Designing a minibinder against SiaC

The target is the biofilm regulation phosphoprotein SiaC from uncultured Tolumonas sp.

Target sequence: MDHLFISATTSSPAVSFNAETGVLQMTGESYPENTFEFYHPIIHWVKEYLNTAAGKVTLQLEMPYLNTGSIKCLMDIFDLLEDAHENGQTVEVIWRYHQGNSRAQDTAEEFSEDLTFPFLIEAVACE

Starting binder: SEADEIAELLTELFRYFMREGHDSEEFRELFDELFEELKDVTDDEEVYRLMFSFFKRVRRLRA

Folding the sequences together gives this model.
């Protein structure tokens, strides 16, 4: 299965999903002009990957701001991980937020409330 | 305006949910409730919180 790479823009995150290692990364602010069009290939990739992956899957997120459509799309991705977890797959999320960005921290806490797999929320230094 | 931006957001979300197959009476009631909650809101943080709550409630309909 091929890796997924999307370059960052000012309004959309960088995406680097490595099918060999199971390390999936998204970094940057997310308010794309057409949010559901941006996330459609990302969600499709995750669905396909979770059907075939044998090892641990780690989703690493550093997303200082998300528009409402991006929140919905990330919830869909987390639901896919939850389904995989319920089927016995080892999955986790590592959410990194810059210290002082209480909105990003609060967002991560809201995402994690109904999920049963490890959802780690880590503060990182600004810059 | 802020009201126009919220209306556009709700229209886009409604279409997205319809494409995902959400057409139950329960979903439509939750969406109508969201609309009522948002009509007087001017604070972006409160919009964010209300939308998050709505998404979680819709998730629970599928569980």
């Amino acid at each position: 299965m091929d890796h997924l790479f999307i370059s960052a823009t000012t309004s959309s995150p960088a995406v680097s999903f490595n099918a060999e290692t199971g390390v999936l990364q998204m970094t940057g602010e997310s308010y794309p002009e057409n949010t559901f069009e941006f996330y459609h290939p990302i969600i499709h990739w995750v669905k396909e990957y979770l059907n075939t992956a044998a090892g641990k899957v780690t989703l690493q997120l550093e997303m200082p701001y998300l528009n409402t459509g991006s929140i919905k799309c990330l919830m869909d991705i987390f639901d896919l991980l939850e389904d995989a977890h319920e089927n016995g797959q080892t999955v986790e999320v590592i959410w990194r937020y810059h210290q002082g960005n209480s909105r990003a921290q609060d967002t991560a806490e809201e995402f994690s409330e109904d999920l049963t797999f490890p959802f780690l929320i880590e503060a990182v230094a600004c810059e | 305006s802020e009201a126009d931006e919220i209306a556009e957001l709700l229209t886009e979300l409604f279409r997205y949910f319809m494409r995902e197959g959400h057409d139950s009476e329960e979903f439509r009631e939750l969406f109508d409730e969201l609309f009522e909650e948002l009509k007087d809101v001017t604070d972006d943080e409160e919009v964010y919180r209300l939308m998050f709550s709505f998404f979680k409630r819709v998730r629970r309909l599928r569980a």

Every structure and outcome here reflects a computational prediction of the interface, not a laboratory measurement.

1. The first candidate is F17A+E29Q+R59K. Binder Phe17 (helix 1) rests against target Lys72, Glu29 (helix 2) has no steady contact, and Arg59 (helix 3) salt-bridges target Asp79. The combination is predicted to be deleterious, leaving the starting design as the incumbent. No reliable binding pose emerges, so contacts cannot explain why.

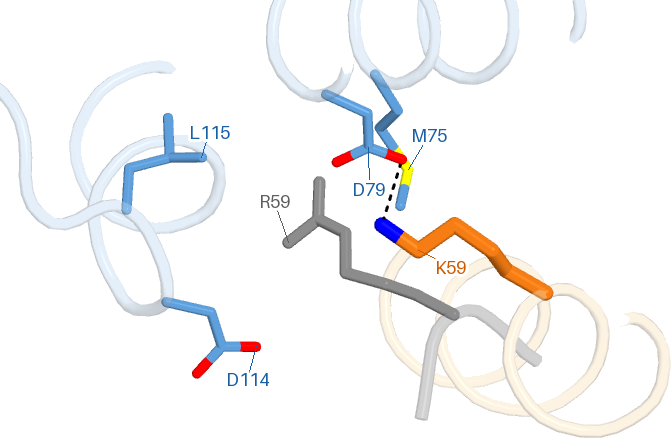
R59K, with the old side chain gray, the new one orange, and target Met75, Asp79, Asp114 and Leu115 blue. Here and below, any dashes link polar atoms that lie close in one sampled model; the text counts only contacts that most of the models share.

2. In L9V+Y48Q, the outgoing Leu9 (helix 1) touches target Thr68, while Tyr48 (helix 3) contacts target Ile71 and hydrogen-bonds to Thr107. The modelled interaction gets stronger, and both substitutions are kept. Val9 still reaches Thr68. Gln48 retains the Ile71 contact and Thr107 bond and adds a hydrogen bond to target Arg103. A flexible amide may suit this polar spot, though neither substitution is tested alone.

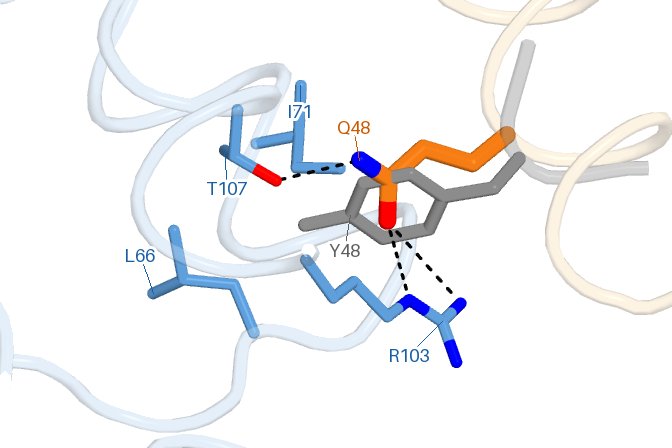
Y48Q beside target Leu66, Ile71, Arg103 and Thr107.

3. F52L replaces a helix 3 ring nestled among target Ile71, Met75, Thr107, Glu110 and Phe111. The modelled interaction weakens, so Phe52 stays. Leucine misses Ile71 and Thr107, and several polar contacts rearrange. The smaller side chain probably underfills this largely hydrophobic patch.

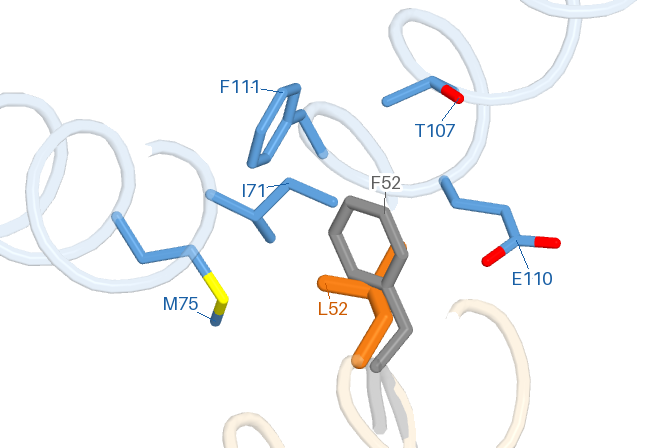
F52L among target Ile71, Met75, Thr107, Glu110 and Phe111.

4. Next comes L13A+K56R+R60W. Binder Leu13 (helix 1) touches target Phe36 and Lys72; on helix 3, Lys56 pairs with target Glu110 and Glu113, and Arg60 with target Asp114. Predicted to be deleterious, the set is dropped. Arg56 reaches all three acids, but Ala13 and Trp60 make no steady contact, losses that may outweigh the gain.

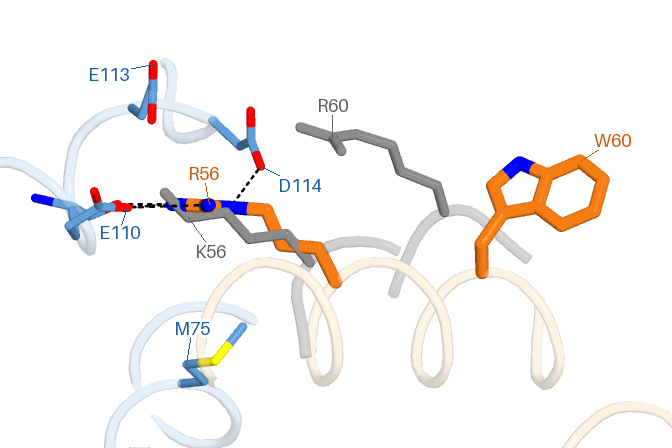
K56R+R60W with target Met75, Glu110, Glu113 and Asp114.

5. L13V+Y16W+F55Y alters three binder residues around target Lys72. Leu13 and Tyr16 also touch target Phe36, Tyr16 hydrogen-bonds to target Asp76, and Phe55 (helix 3) lies against target Thr68, Ile71 and Met75. The modelled interaction gets much weaker, and the incumbent stands. There is no dependable pose; burying a hydroxyl at 55 or adding bulk at 16 could be responsible.

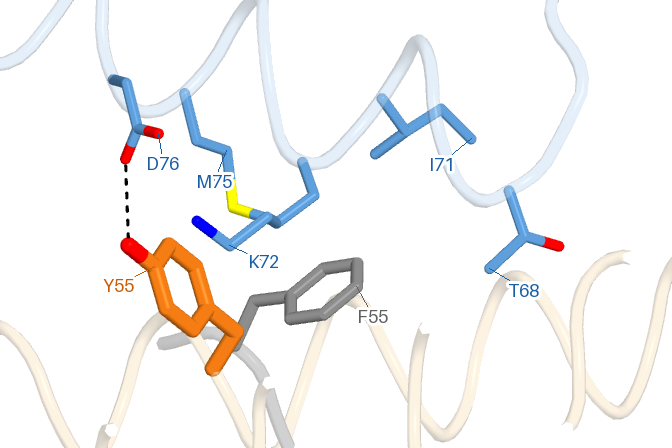
F55Y with target Thr68, Ile71, Lys72, Met75 and Asp76.

6. Y16W+D44I+K56N changes Tyr16, with its bond to target Asp76; Asp44 (helix 3), which grazes target Arg103; and Lys56, the partner of target Glu110 and Glu113. This candidate is predicted to be deleterious and is discarded. All three new side chains only brush the target. Losing the hydrogen bond and salt bridges is a plausible cause.

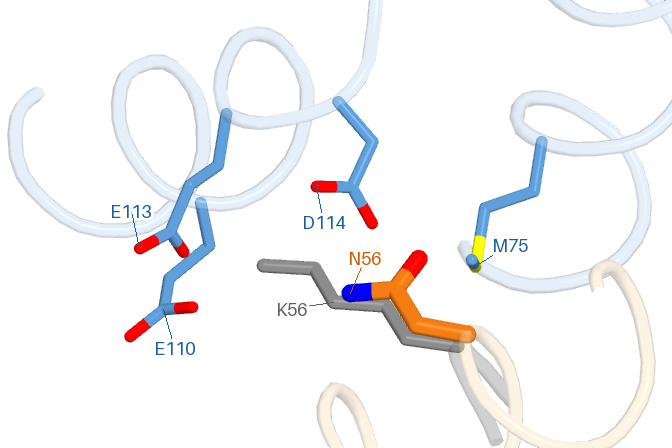
K56N near target Met75, Glu110, Glu113 and Asp114.

7. With F17M+D44K, the binder swaps the ring against target Lys72 and the acid skimming target Arg103. A weaker modelled interaction leaves the incumbent in place. Neither replacement holds a contact, and binder Glu20 loses its salt bridge to Lys72. Phe17 may help organize that region, and lysine probably makes a poor neighbor for the positive Arg103.

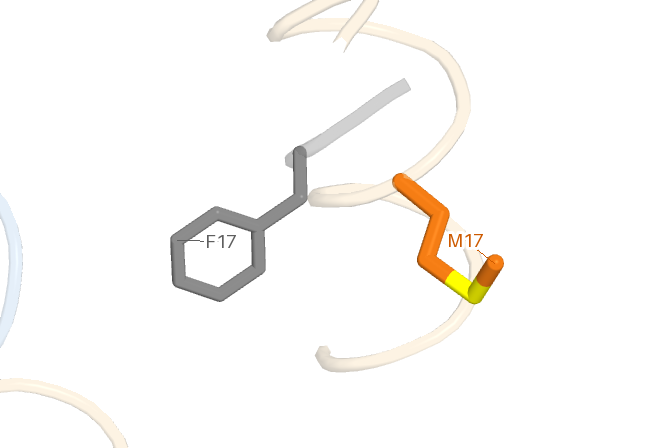
F17M, with the old binder laid onto the new pose and no target residue close enough to draw.

8. E12Y+L13V+D44E changes helix 1 residues Glu12 and Leu13, both against target Phe36, along with Asp44 at the edge of target Arg103. The modelled interaction gets much stronger, making this the incumbent. The pose shifts: Tyr12 lies against target Phe36 and Lys72 and hydrogen-bonds to Asp76, while Val13 touches Lys72. Glu44 bonds to target Tyr65 and salt-bridges Arg103. Binder Glu5 engages target Asn67 and Thr68, and binder Tyr16 loses its contacts. A broader ring and a longer acid plausibly help, but their contributions cannot be separated.

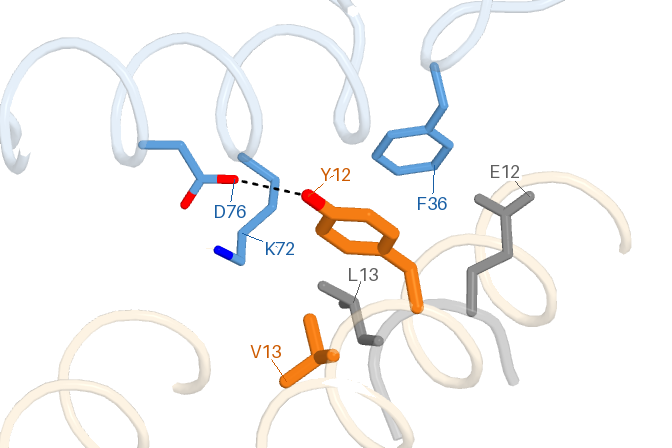
E12Y+L13V by target Phe36, Lys72 and Asp76, with the old binder laid onto the new pose.

9. E45R+F52V acts on helix 3, where Glu45 leans on target Arg103 and Phe52 covers target Ile71, Met75, Glu110 and Phe111. The pair is predicted to be strongly deleterious and is rejected. Val52 keeps those neighbors and Arg45 bonds to target Ser102, but the pose moves and binder Glu5 loses its hydrogen bonds. Poorer filling at 52 and positive charge beside Arg103 may both contribute.

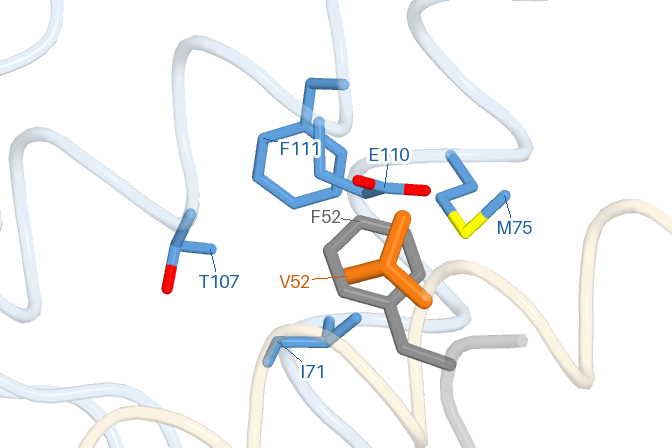
F52V among target Ile71, Met75, Thr107, Glu110 and Phe111.

10. V13E+Q48Y+F52R replaces Val13 against target Lys72, Gln48 with its bonds to target Arg103 and the Leu66 backbone, and Phe52 on the hydrophobic patch. The modelled interaction weakens sharply, so none is kept. No trustworthy pose results, although forcing a charged arginine into a nonpolar site is a likely cost.

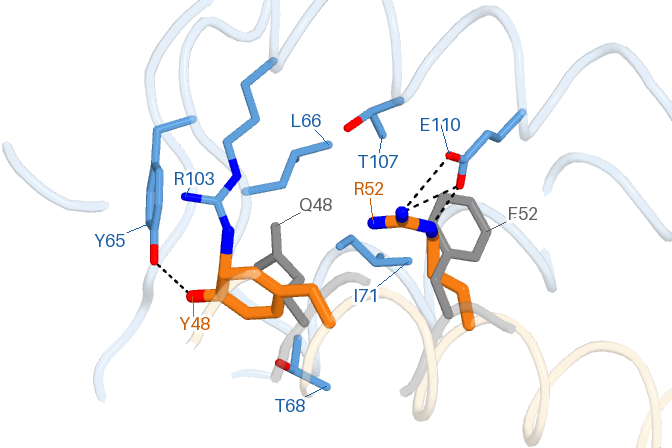
Q48Y+F52R with target Tyr65, Leu66, Thr68, Ile71, Arg103, Thr107 and Glu110.

11. Y16E changes a helix 1 tyrosine that has lacked steady contacts since candidate 8. It is predicted to be strongly beneficial and joins the incumbent. Glu16 forms a salt bridge with target Lys72, an attraction that apparently outweighs the like charge of nearby target Asp76. As the only substitution, it earns the credit.

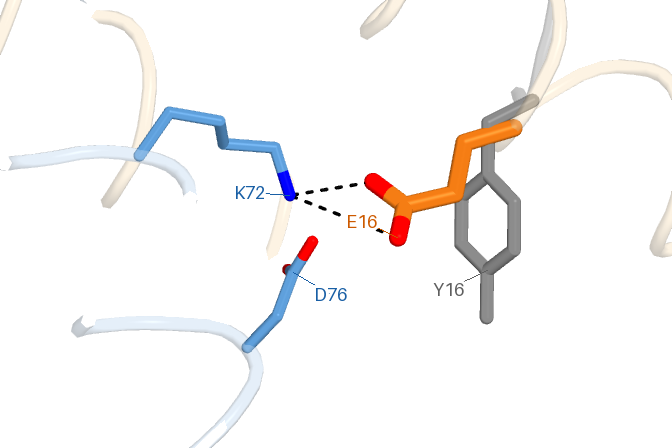
Y16E beside target Lys72 and Asp76.

12. M18K puts a charge on helix 1 in place of a methionine with no steady target contact. The change is predicted to be neutral and is not adopted. Lys18 finds no partner either, which likely explains the indifference.

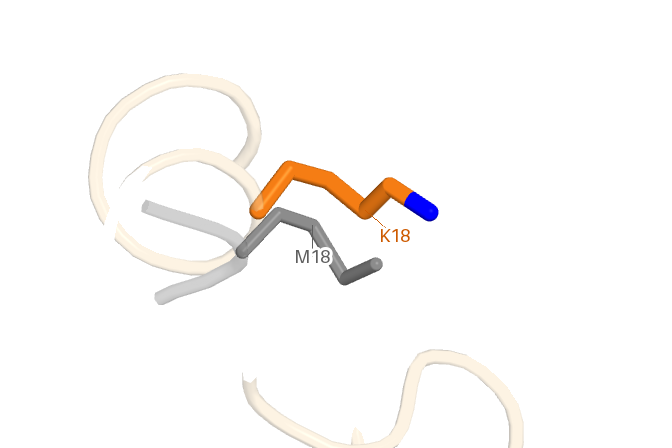
M18K, with no target residue near enough to draw.

13. F27V+E45A shrinks Phe27, off the interface in helix 2, and Glu45, which rests on target Arg103. The modelled interaction gets weaker, and the incumbent holds. Val27 makes no steady contact, Ala45 only grazes Arg103, and binder Arg59 slips off target Met75. Phe27 might support the binder's own fold.

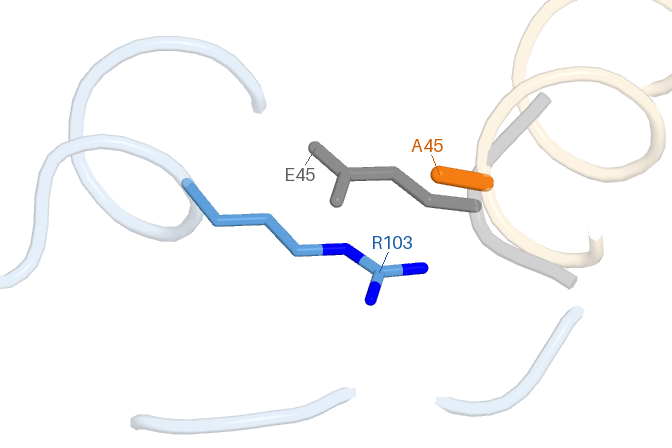
E45A next to target Arg103.

14. E33D+E45A again trims the glutamate against target Arg103, now alongside Glu33, a helix 2 residue without a target partner. The modelled interaction is essentially unchanged, and neither is kept. Asp33 stays off the interface and Ala45 still touches Arg103. This tolerance suggests that F27V drove the previous loss.

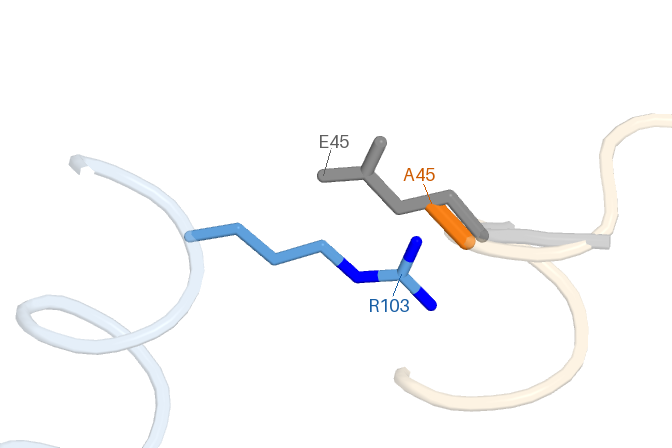
E45A and target Arg103.

15. In F35L+R59K, Phe35 (helix 2) has no steady target contact, whereas Arg59 touches target Met75 and bridges to Asp79 and Asp114. The candidate is predicted to be neutral, so the incumbent remains. Lys59 keeps Met75 and Asp79 but loses Asp114, suggesting that this particular bridge is dispensable.

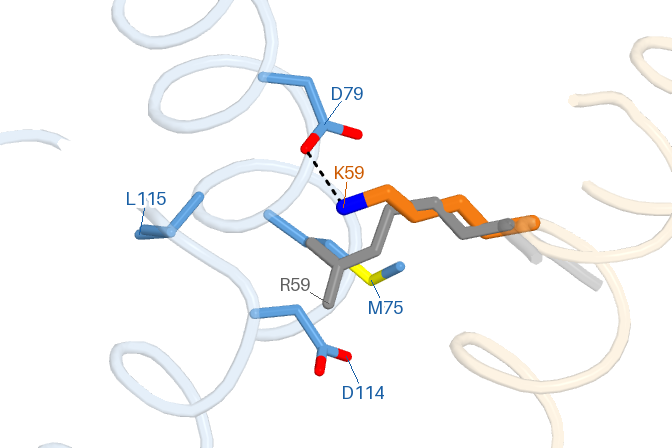
R59K with target Met75, Asp79, Asp114 and Leu115.

16. L50A+R59K repeats the swap beside target Met75, Asp79 and Asp114 and shortens Leu50, a helix 3 residue off the interface. The modelled interaction holds level, and neither substitution is carried forward. Ala50 finds no partner and Lys59 again pairs with Asp79, so either positive side chain seems adequate in this background.

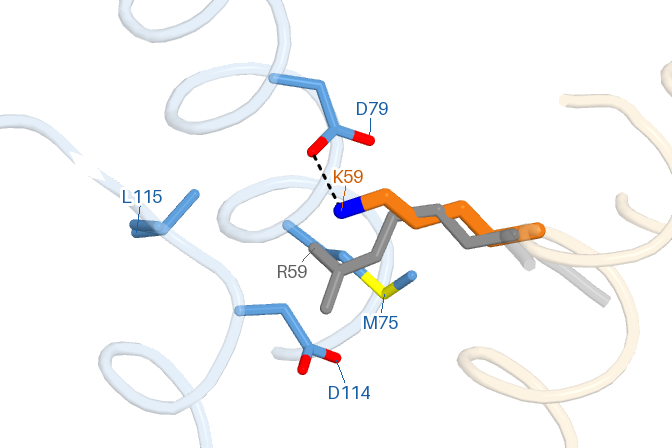
R59K near target Met75, Asp79, Asp114 and Leu115.

The best design is candidate 11, which carries L9V+E12Y+L13V+Y16E+D44E+Y48Q. Its interface is confidently predicted, and its modelled interaction is much stronger than the starting binder's.

Final sequence: SEADEIAEVLTYVFREFMREGHDSEEFRELFDELFEELKDVTDEEEVQRLMFSFFKRVRRLRA

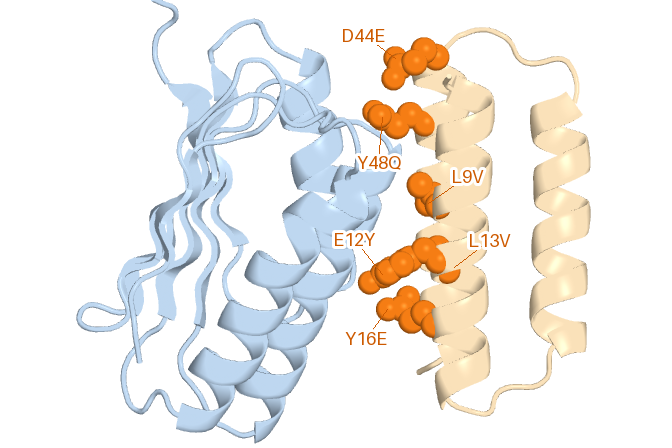
The final complex, with the target pale blue, the binder pale orange and side chains that differ from the start as orange spheres.

The predictions favor a hydrophobic center bordered by matched charges. On binder helix 3, that means phenylalanine at 52 and 55, together covering target Ile71, Met75 and Phe111. To one side, binder Glu44 and Gln48 offer an acid and an amide to target Arg103. To the other, positive side chains at 56, 59 and 60 meet target Asp79, Glu110, Glu113 and Asp114.

On helix 1, the favored design has Glu5 hydrogen-bonding around target Asn67, with compact valines at 9 and 13 and an aromatic at 12 spanning target Phe36, Thr68 and Lys72. An acid at 16, paired with Lys72, gives the clearest single gain.

The predictions argue against shrinking Phe52. Less certainly, since these substitutions come in combinations, they also disfavor a charge at 52, a hydroxyl at 55, tryptophan at 16, removing the positive charge at 56 or 60, and replacing binder Phe17 or Phe27.